User: The target is archaeal large ribosomal subunit protein eL19.

Target sequence: MDVSTQRRIAAAVLDCGIDRVWVDPENLEKVKMAITKDDIRLLINDGIIVKKQEKGISSARKKEVQEQKRKGKRKGPGSRRGAKGARTPKKEKWMNTIRPLRTLLKELRENEKIERSSYRKLYRMAKGGAFRSRNHMKLYMKEHGILAE

Starting nanobody: EVQLVESGGGVVQPGGSLRLSCAASGFTIEINSMYWYRQAAGIERELIASISITDTIAYVDSVKGRFTISRDNSENTMYLQMNSLRAEDTGLYYCAKLKRYRRIYYPYGGNLYYWGQGTLVTVSS

A model of the two together, with the target as the first chain:
Amino acid sequence: MDVSTQRRIAAAVLDCGIDRVWVDPENLEKVKMAITKDDIRLLINDGIIVKKQEKGISSARKKEVQEQKRKGKRKGPGSRRGAKGARTPKKEKWMNTIRPLRTLLKELRENEKIERSSYRKLYRMAKGGAFRSRNHMKLYMKEHGILAE
Amino acid sequence: EVQLVESGGGVVQPGGSLRLSCAASGFTIEINSMYWYRQAAGIERELIASISITDTIAYVDSVKGRFTISRDNSENTMYLQMNSLRAEDTGLYYCAKLKRYRRIYYPYGGNLYYWGQGTLVTVSS
Repeated sequence: MDVSTQRRIAAAVLDCGIDRVWVDPENLEKVKMAITKDDIRLLINDGIIVKKQEKGISSARKKEVQEQKRKGKRKGPGSRRGAKGARTPKKEKWMNTIRPLRTLLKELRENEKIERSSYRKLYRMAKGGAFRSRNHMKLYMKEHGILAE
Repeated sequence: EVQLVESGGGVVQPGGSLRLSCAASGFTIEINSMYWYRQAAGIERELIASISITDTIAYVDSVKGRFTISRDNSENTMYLQMNSLRAEDTGLYYCAKLKRYRRIYYPYGGNLYYWGQGTLVTVSS
């Protein structure tokens, strides 16, 4: 049963290495159905996925790894600075294109599905013509891990 | 108020098809992950299909290739097309939505879904 994608998502949710993710072998089919972080959080809540306890030596090694990753890892890739799109097709199909995108973004923000900073970035990108449709913007969000779900 | 109303269940022969609908109100289906569960008599509800905000879809192995989840955002409605139905598909079918919760970790235990009332599917005999 291939649940490696789910292990990786779970490691991210639990903020630990993949090797510390325990998956209940009797529930692998349920784990395979998990496609979002929220799905993984539900499995963790049900005890189907658990963060293994560190051994004593492991916790010392864990702290060393954290120091190592301090090197600018906090800043995601700098893709956010590229949001200089002022090339909005604002005249023509502007209202028919931009209004649905803005509506989607406002709903996502109001329902806490995206961070405020991501909302601002996507809003400016949409104004700059980066997205042709709601589906195009959703694909961008998927590829860049923007959804809080 | 969040409401989910399933419909489209009925009695059908093995090999037949049904299309279930889940009409949603009180929230926008497009920005929520949505789920189909089923429950046979004497068994816990089983997750059978899900669709994410970005249209990533998962199916339990027993329905792969036979069932198709989809949604129509303009109608605020989710669907489950069920083909090649088998007796083992008999049960009560529910659509579900996760309750909104803080961006932090979900609390342990508790009811984490809004559920509809269910629509009954009976295959054969």

Advisor: None of these binders has been made or assayed; all structures and binding effects are predictions.

User: Numbering sequentially along each chain, the first round mutates binder glutamate 30 to asparagine, tyrosine 59 to glutamine and tyrosine 108 to histidine. What happens?

Advisor: Glu30 in CDR1 forms salt bridges with target Arg134 and Lys138, while Tyr59 in CDR2 and Tyr108 in CDR3 graze target Met33 and Asn45, respectively. Predicted binding is sharply reduced, with no reliable pose. Losing the charge pairing may contribute.

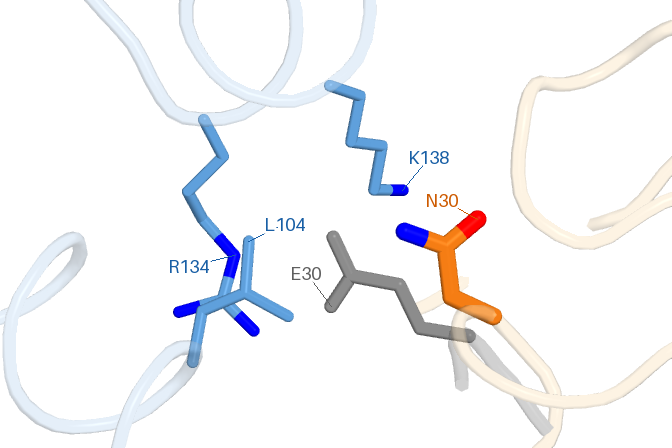
Glutamate 30 to asparagine, overlaid on the earlier pose near target Arg134 and Lys138 (old side chain gray, new orange, target blue). Throughout, dashed lines are the polar contacts of just the one model drawn; the text goes by what most predictions agree on, which may be fewer bonds.

User: What about tyrosine 35 to glutamine, tyrosine 59 to tryptophan and tyrosine 113 to glutamate?

Advisor: Tyr35 in CDR1 hydrogen-bonds to target Asp39, Tyr59 brushes target Met33, and Tyr113 in CDR3 rests against target Leu42. Predicted binding is greatly reduced and placement is uncertain, possibly through lost aromatic packing.

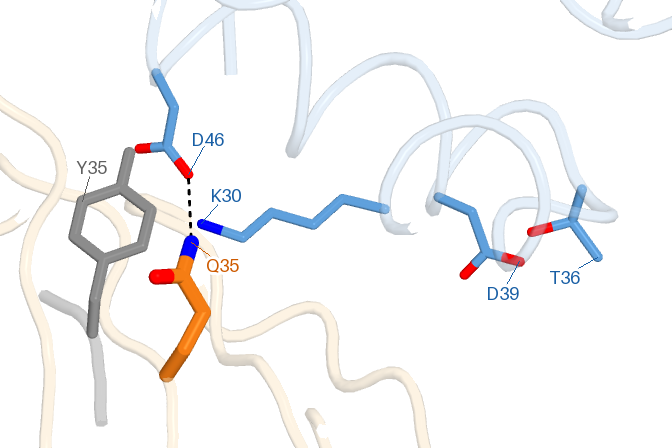
Tyrosine 35 to glutamine, near target Thr36 and Asp39.

User: And glutamate 30 to aspartate, leucine 98 to isoleucine and proline 107 to alanine?

Advisor: Glu30 pairs with target Arg134 and Lys138. In CDR3, Leu98 contacts target Asp38 and Leu42, and Pro107 skims target Asn45. Predicted binding is strongly reduced, without a dependable pose. Charge is conserved, so reach or shape may matter.

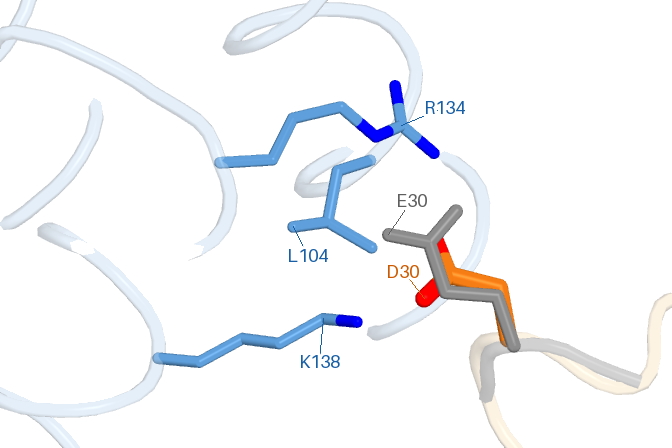
Glutamate 30 to aspartate, overlaid near target Arg134 and Lys138.

User: Isoleucine 31 to serine, asparagine 32 to tyrosine and serine 52 to tyrosine?

Advisor: In CDR1, Ile31 nestles against target Glu107, Leu108 and Asn111, and Asn32 hydrogen-bonds to target Lys113. Ser52 in CDR2 grazes target Ile35, Thr36 and Glu149. Predicted binding is much reduced, leaving the contacts unresolved. Lost packing or crowding by the rings could be responsible.

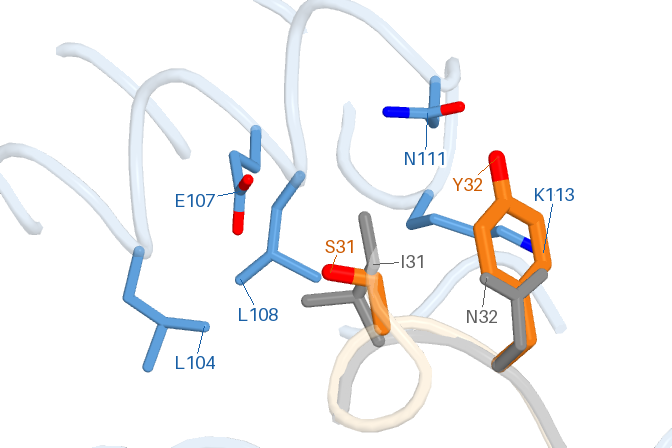
Isoleucine 31 to serine and asparagine 32 to tyrosine, overlaid near target Leu108 and Lys113.

User: How do threonine 56 to phenylalanine, tyrosine 106 to asparagine and tyrosine 113 to serine fare?

Advisor: Thr56 in CDR2 touches target Ile35 and hydrogen-bonds to Lys142. Tyr106 in CDR3 hydrogen-bonds to target Asp38 and leans on Arg41, while Tyr113 covers target Leu42. Predicted binding is heavily reduced. No clear pose emerges, perhaps because several anchors change together.

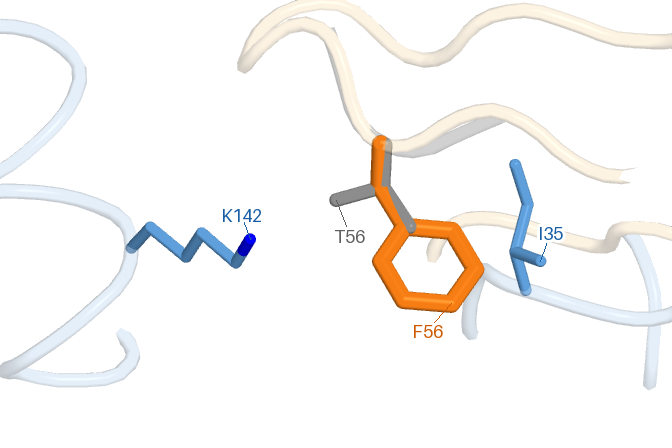
Threonine 56 to phenylalanine, overlaid near target Ile35 and Lys142.

User: Serine 33 to threonine, tyrosine 35 to isoleucine and arginine 102 to lysine?

Advisor: Ser33 in CDR1 hydrogen-bonds to target Glu149, and Tyr35 to target Asp39. Arg102 in CDR3 just reaches target Glu112. The result is greatly reduced predicted binding and uncertain placement. Isoleucine lacks tyrosine's hydroxyl, which may contribute.

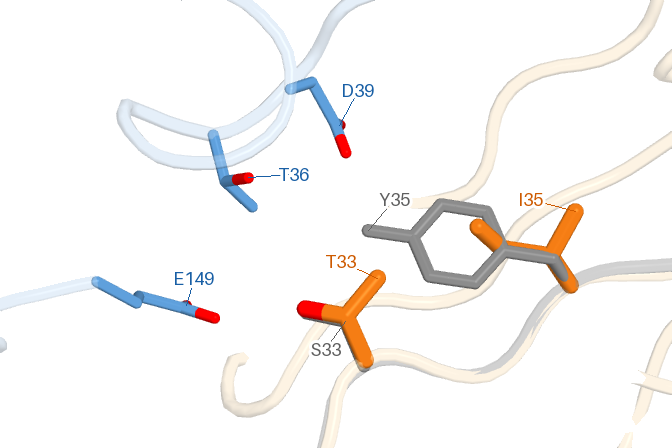
Serine 33 to threonine and tyrosine 35 to isoleucine, overlaid near target Asp39 and Glu149.

User: Threonine 28 to arginine, tyrosine 35 to glutamate and alanine 58 to valine?

Advisor: Thr28 in CDR1 hydrogen-bonds to target Glu107, Tyr35 engages target Asp39, and Ala58 in CDR2 sits against target Met33. Predicted binding is sharply reduced, with no trustworthy pose. The new glutamate might repel Asp39.

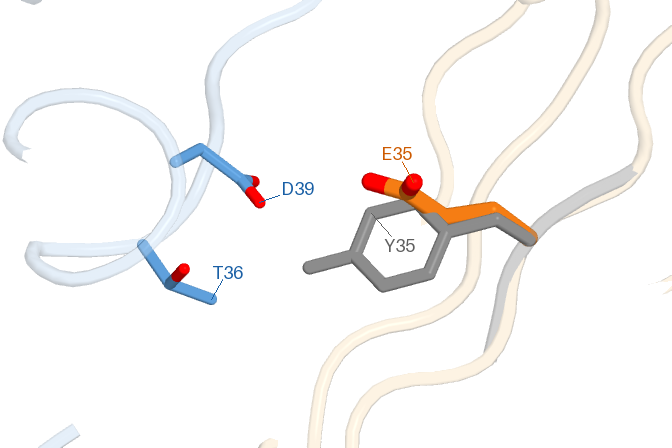
Tyrosine 35 to glutamate, overlaid near target Thr36 and Asp39.

User: What about threonine 28 to asparagine, tyrosine 105 to phenylalanine and tyrosine 108 to proline?

Advisor: Thr28 hydrogen-bonds to target Glu107, Tyr105 in CDR3 has no steady partner, and Tyr108 grazes target Asn45. Predicted binding is greatly improved, and this variant replaces the start as the incumbent. Asn28 keeps the hydrogen bond and Pro108 the glancing contact, while Phe105 now meets target Ile44 and Tyr106 gains target Leu42. Extra hydrophobic packing is a plausible cause, though no mutation is isolated.

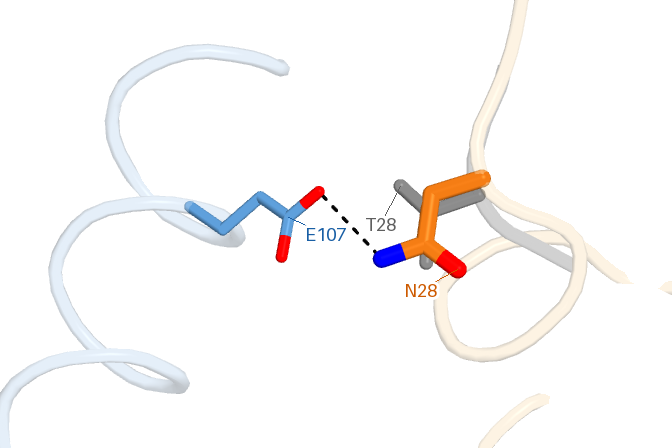
Threonine 28 to asparagine, beside target Glu107.

User: On that incumbent, glutamate 30 to aspartate, isoleucine 31 to proline and arginine 102 to glutamate?

Advisor: Glu30 pairs with target Arg134 and Lys138, Ile31 covers the patch around target Leu108, and Arg102 now forms a salt bridge with target Glu112. Predicted binding is strongly reduced, without a settled pose. Proline may distort CDR1, and the reversed charge may repel Glu112.

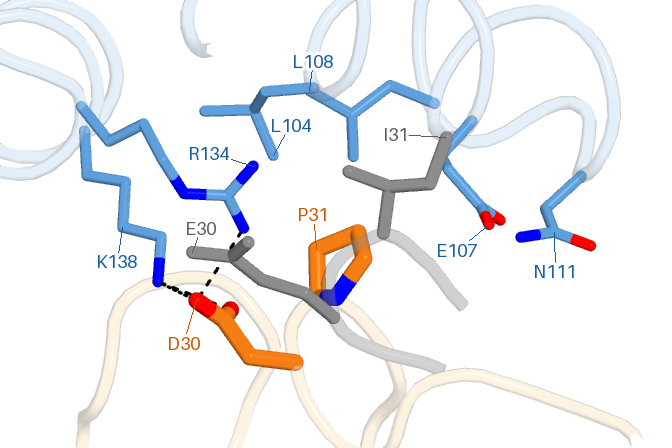
Isoleucine 31 to proline and glutamate 30 to aspartate, near target Leu108, Arg134 and Lys138.

User: Serine 33 to alanine, isoleucine 104 to arginine and phenylalanine 105 to tyrosine?

Advisor: Ser33 hydrogen-bonds to target Glu149, Ile104 in CDR3 brushes target Val13 and Arg41, and Phe105 lies against target Ile44. Predicted binding is much reduced, and new contacts cannot be assigned. Losing the serine hydroxyl is one possible cause.

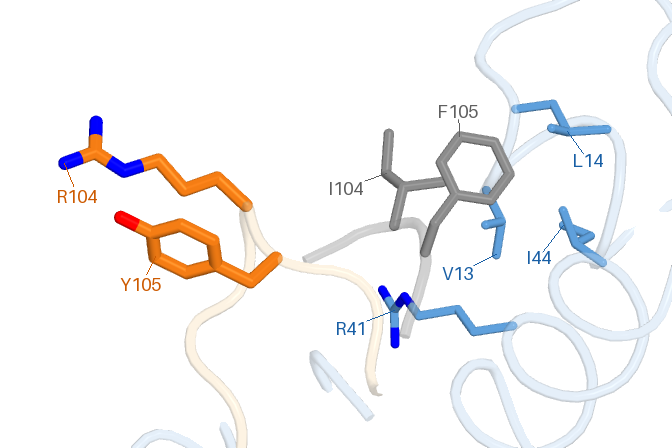
Phenylalanine 105 to tyrosine and isoleucine 104 to arginine, overlaid near target Arg41 and Ile44.

User: Tyrosine 35 to serine, isoleucine 53 to leucine and tyrosine 113 to isoleucine?

Advisor: Tyr35 and Tyr113 meet target Asp39 and Leu42, while Ile53 in CDR2 fits against target Lys113, Leu147 and Glu149. This round leaves predicted binding heavily reduced and the pose doubtful. Serine may be too short to reach Asp39.

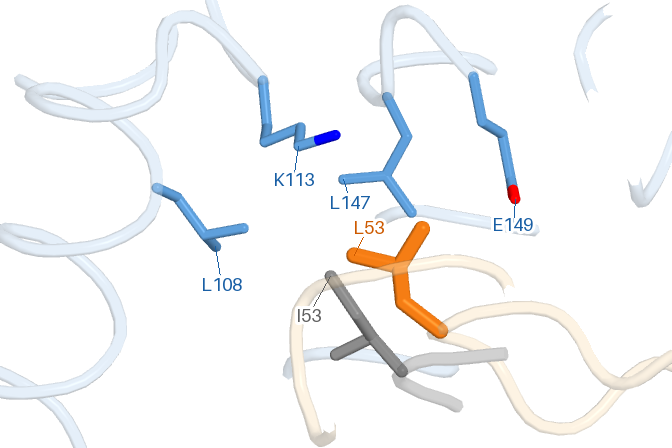
Isoleucine 53 to leucine, near target Lys113, Leu147 and Glu149.

User: And asparagine 28 to serine, leucine 98 to alanine and tyrosine 106 to asparagine?

Advisor: Asn28 hydrogen-bonds to target Glu107. Leu98 and Tyr106 both contact target Asp38 and Leu42, with the tyrosine also reaching Arg41. Predicted binding is sharply reduced, with no reliable placement. Smaller side chains probably leave that helix poorly covered.

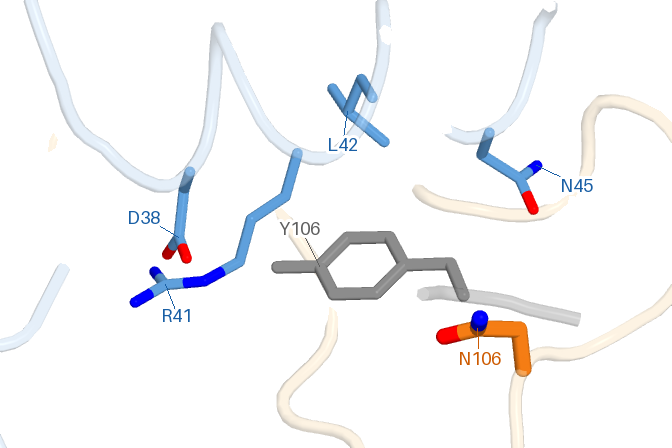
Tyrosine 106 to asparagine, overlaid near target Asp38, Arg41 and Leu42.

User: Threonine 54 to aspartate, alanine 58 to leucine and arginine 102 to tyrosine?

Advisor: Thr54 in CDR2 rests against target Lys138 and Lys142, Ala58 meets target Met33, and Arg102 pairs with target Glu112. Despite an acid near lysines, predicted binding is greatly reduced and the pose unclear. Crowding at Met33 or the lost salt bridge could explain it.

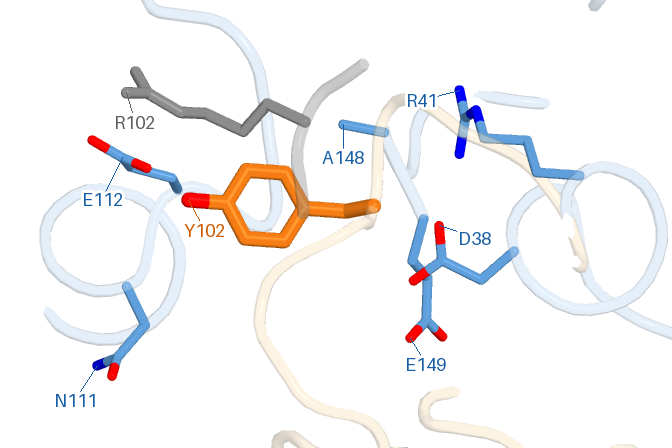
Arginine 102 to tyrosine, overlaid near target Asn111 and Glu112.

User: Isoleucine 104 to arginine, phenylalanine 105 to tyrosine and leucine 112 to asparagine?

Advisor: Ile104 skims target Val13 and Arg41, Phe105 contacts target Ile44, and Leu112 in CDR3 touches target Leu42. Predicted binding is improved, making this the incumbent. Arg104 lies against target Arg41 despite their like charges, Tyr105 has no steady contact, and Asn112 still meets Leu42. Tyr106 adds packing against target Asp38 and a backbone hydrogen bond to target Asn45, so the loop may sit better.

Two of these mutations also appear in the round with serine 33 to alanine. The contrast suggests that losing Ser33 hurts, that Asn112 helps, or both.

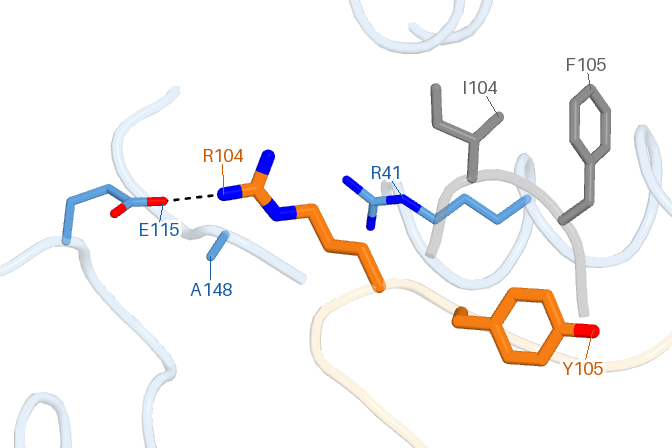
Isoleucine 104 to arginine and phenylalanine 105 to tyrosine near target Arg41, with the old binder overlaid on the new pose.

User: From there, isoleucine 31 to leucine, tyrosine 35 to serine and isoleucine 53 to valine?

Advisor: Ile31 and Ile53 fill the patches around target Leu108 and Leu147, and Tyr35 engages target Asp39. Predicted binding is strongly reduced, with no dependable pose. Losing the tyrosine may suffice, though altered packing could contribute.

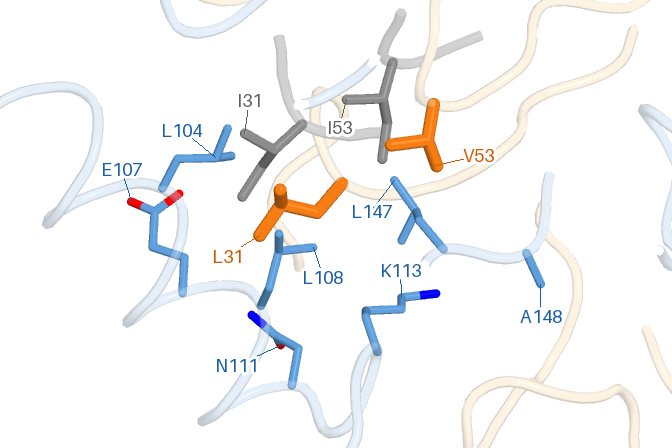
Isoleucine 31 to leucine and isoleucine 53 to valine, near target Leu108 and Leu147.

User: Tyrosine 35 to asparagine, isoleucine 53 to valine and arginine 103 to lysine?

Advisor: Tyr35 meets target Asp39, Ile53 covers target Lys113, Leu147 and Glu149, and Arg103 in CDR3 has no stable partner. Again predicted binding is much reduced and placement uncertain, perhaps because the shorter residues at 35 and 53 leave gaps.

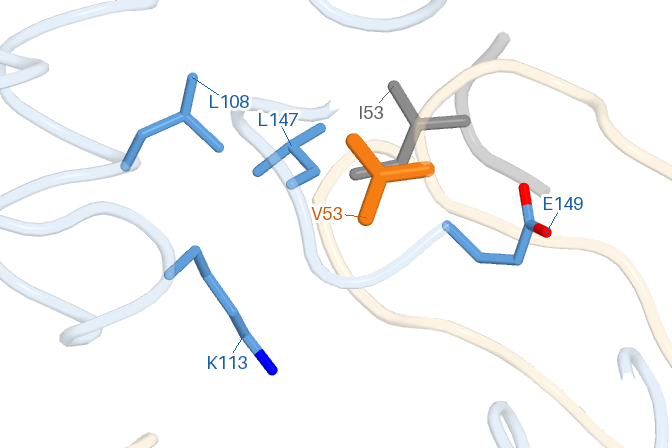
Isoleucine 53 to valine, near target Lys113, Leu147 and Glu149.

User: Asparagine 28 to tyrosine, tyrosine 59 to alanine and proline 107 to serine?

Advisor: Asn28 hydrogen-bonds to target Glu107, while Tyr59 and Pro107 graze target Met33 and Asn45. Predicted binding is greatly reduced. Tyr28 touches Glu107 without the hydrogen bond, Ala59 still brushes Met33, and binder framework Asp61 loses a salt bridge to target Lys32. Those losses may outweigh Ser107's new backbone hydrogen bond to Asn45.

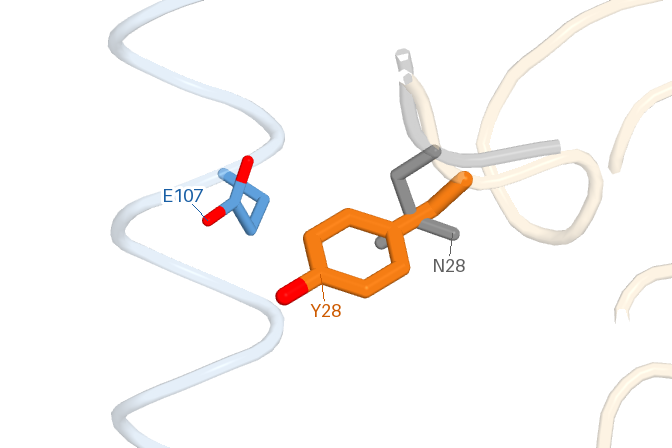
Asparagine 28 to tyrosine, beside target Glu107.

User: Which design is best overall, and what does this target want?

Advisor: The incumbent carries threonine 28 to asparagine, isoleucine 104 to arginine, tyrosine 108 to proline and leucine 112 to asparagine, with position 105 back to tyrosine. Its predicted binding is greatly improved over the start.

Final sequence: EVQLVESGGGVVQPGGSLRLSCAASGFNIEINSMYWYRQAAGIERELIASISITDTIAYVDSVKGRFTISRDNSENTMYLQMNSLRAEDTGLYYCAKLKRYRRRYYPPGGNNYYWGQGTLVTVSS

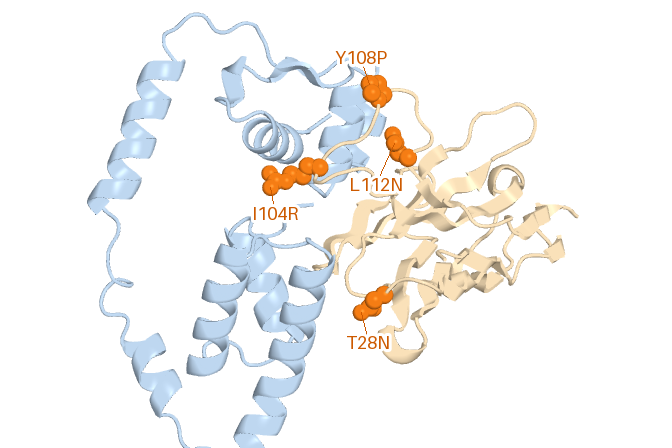
The final complex, target pale blue and binder pale orange, with side chains that differ from the start as orange spheres.

Because the mutations come in groups, individual preferences are inferences. In CDR1, the predictions favor Glu30 reaching target Arg134 and Lys138, hydrophobic Ile31 against target Leu108, and compact hydrogen-bonding residues at 28, 32 and 33 facing target Glu107, Lys113 and Glu149. In CDR2, they favor Ile53 against target Leu147, threonines at 54 and 56 near target Lys142, and small Ala58 beside target Met33.

Along the target helix bearing Asp38, Asp39 and Leu42, they favor binder Tyr35 and Tyr106, which combine packing with hydrogen bonds to the acids, supported by Leu98 and Tyr113. Binder positions 104, 105, 108 and 112 offer room for change. The predictions argue against replacing Tyr35, Tyr106 or Tyr113, shortening or neutralizing Glu30, and adding bulk at 28 or 58.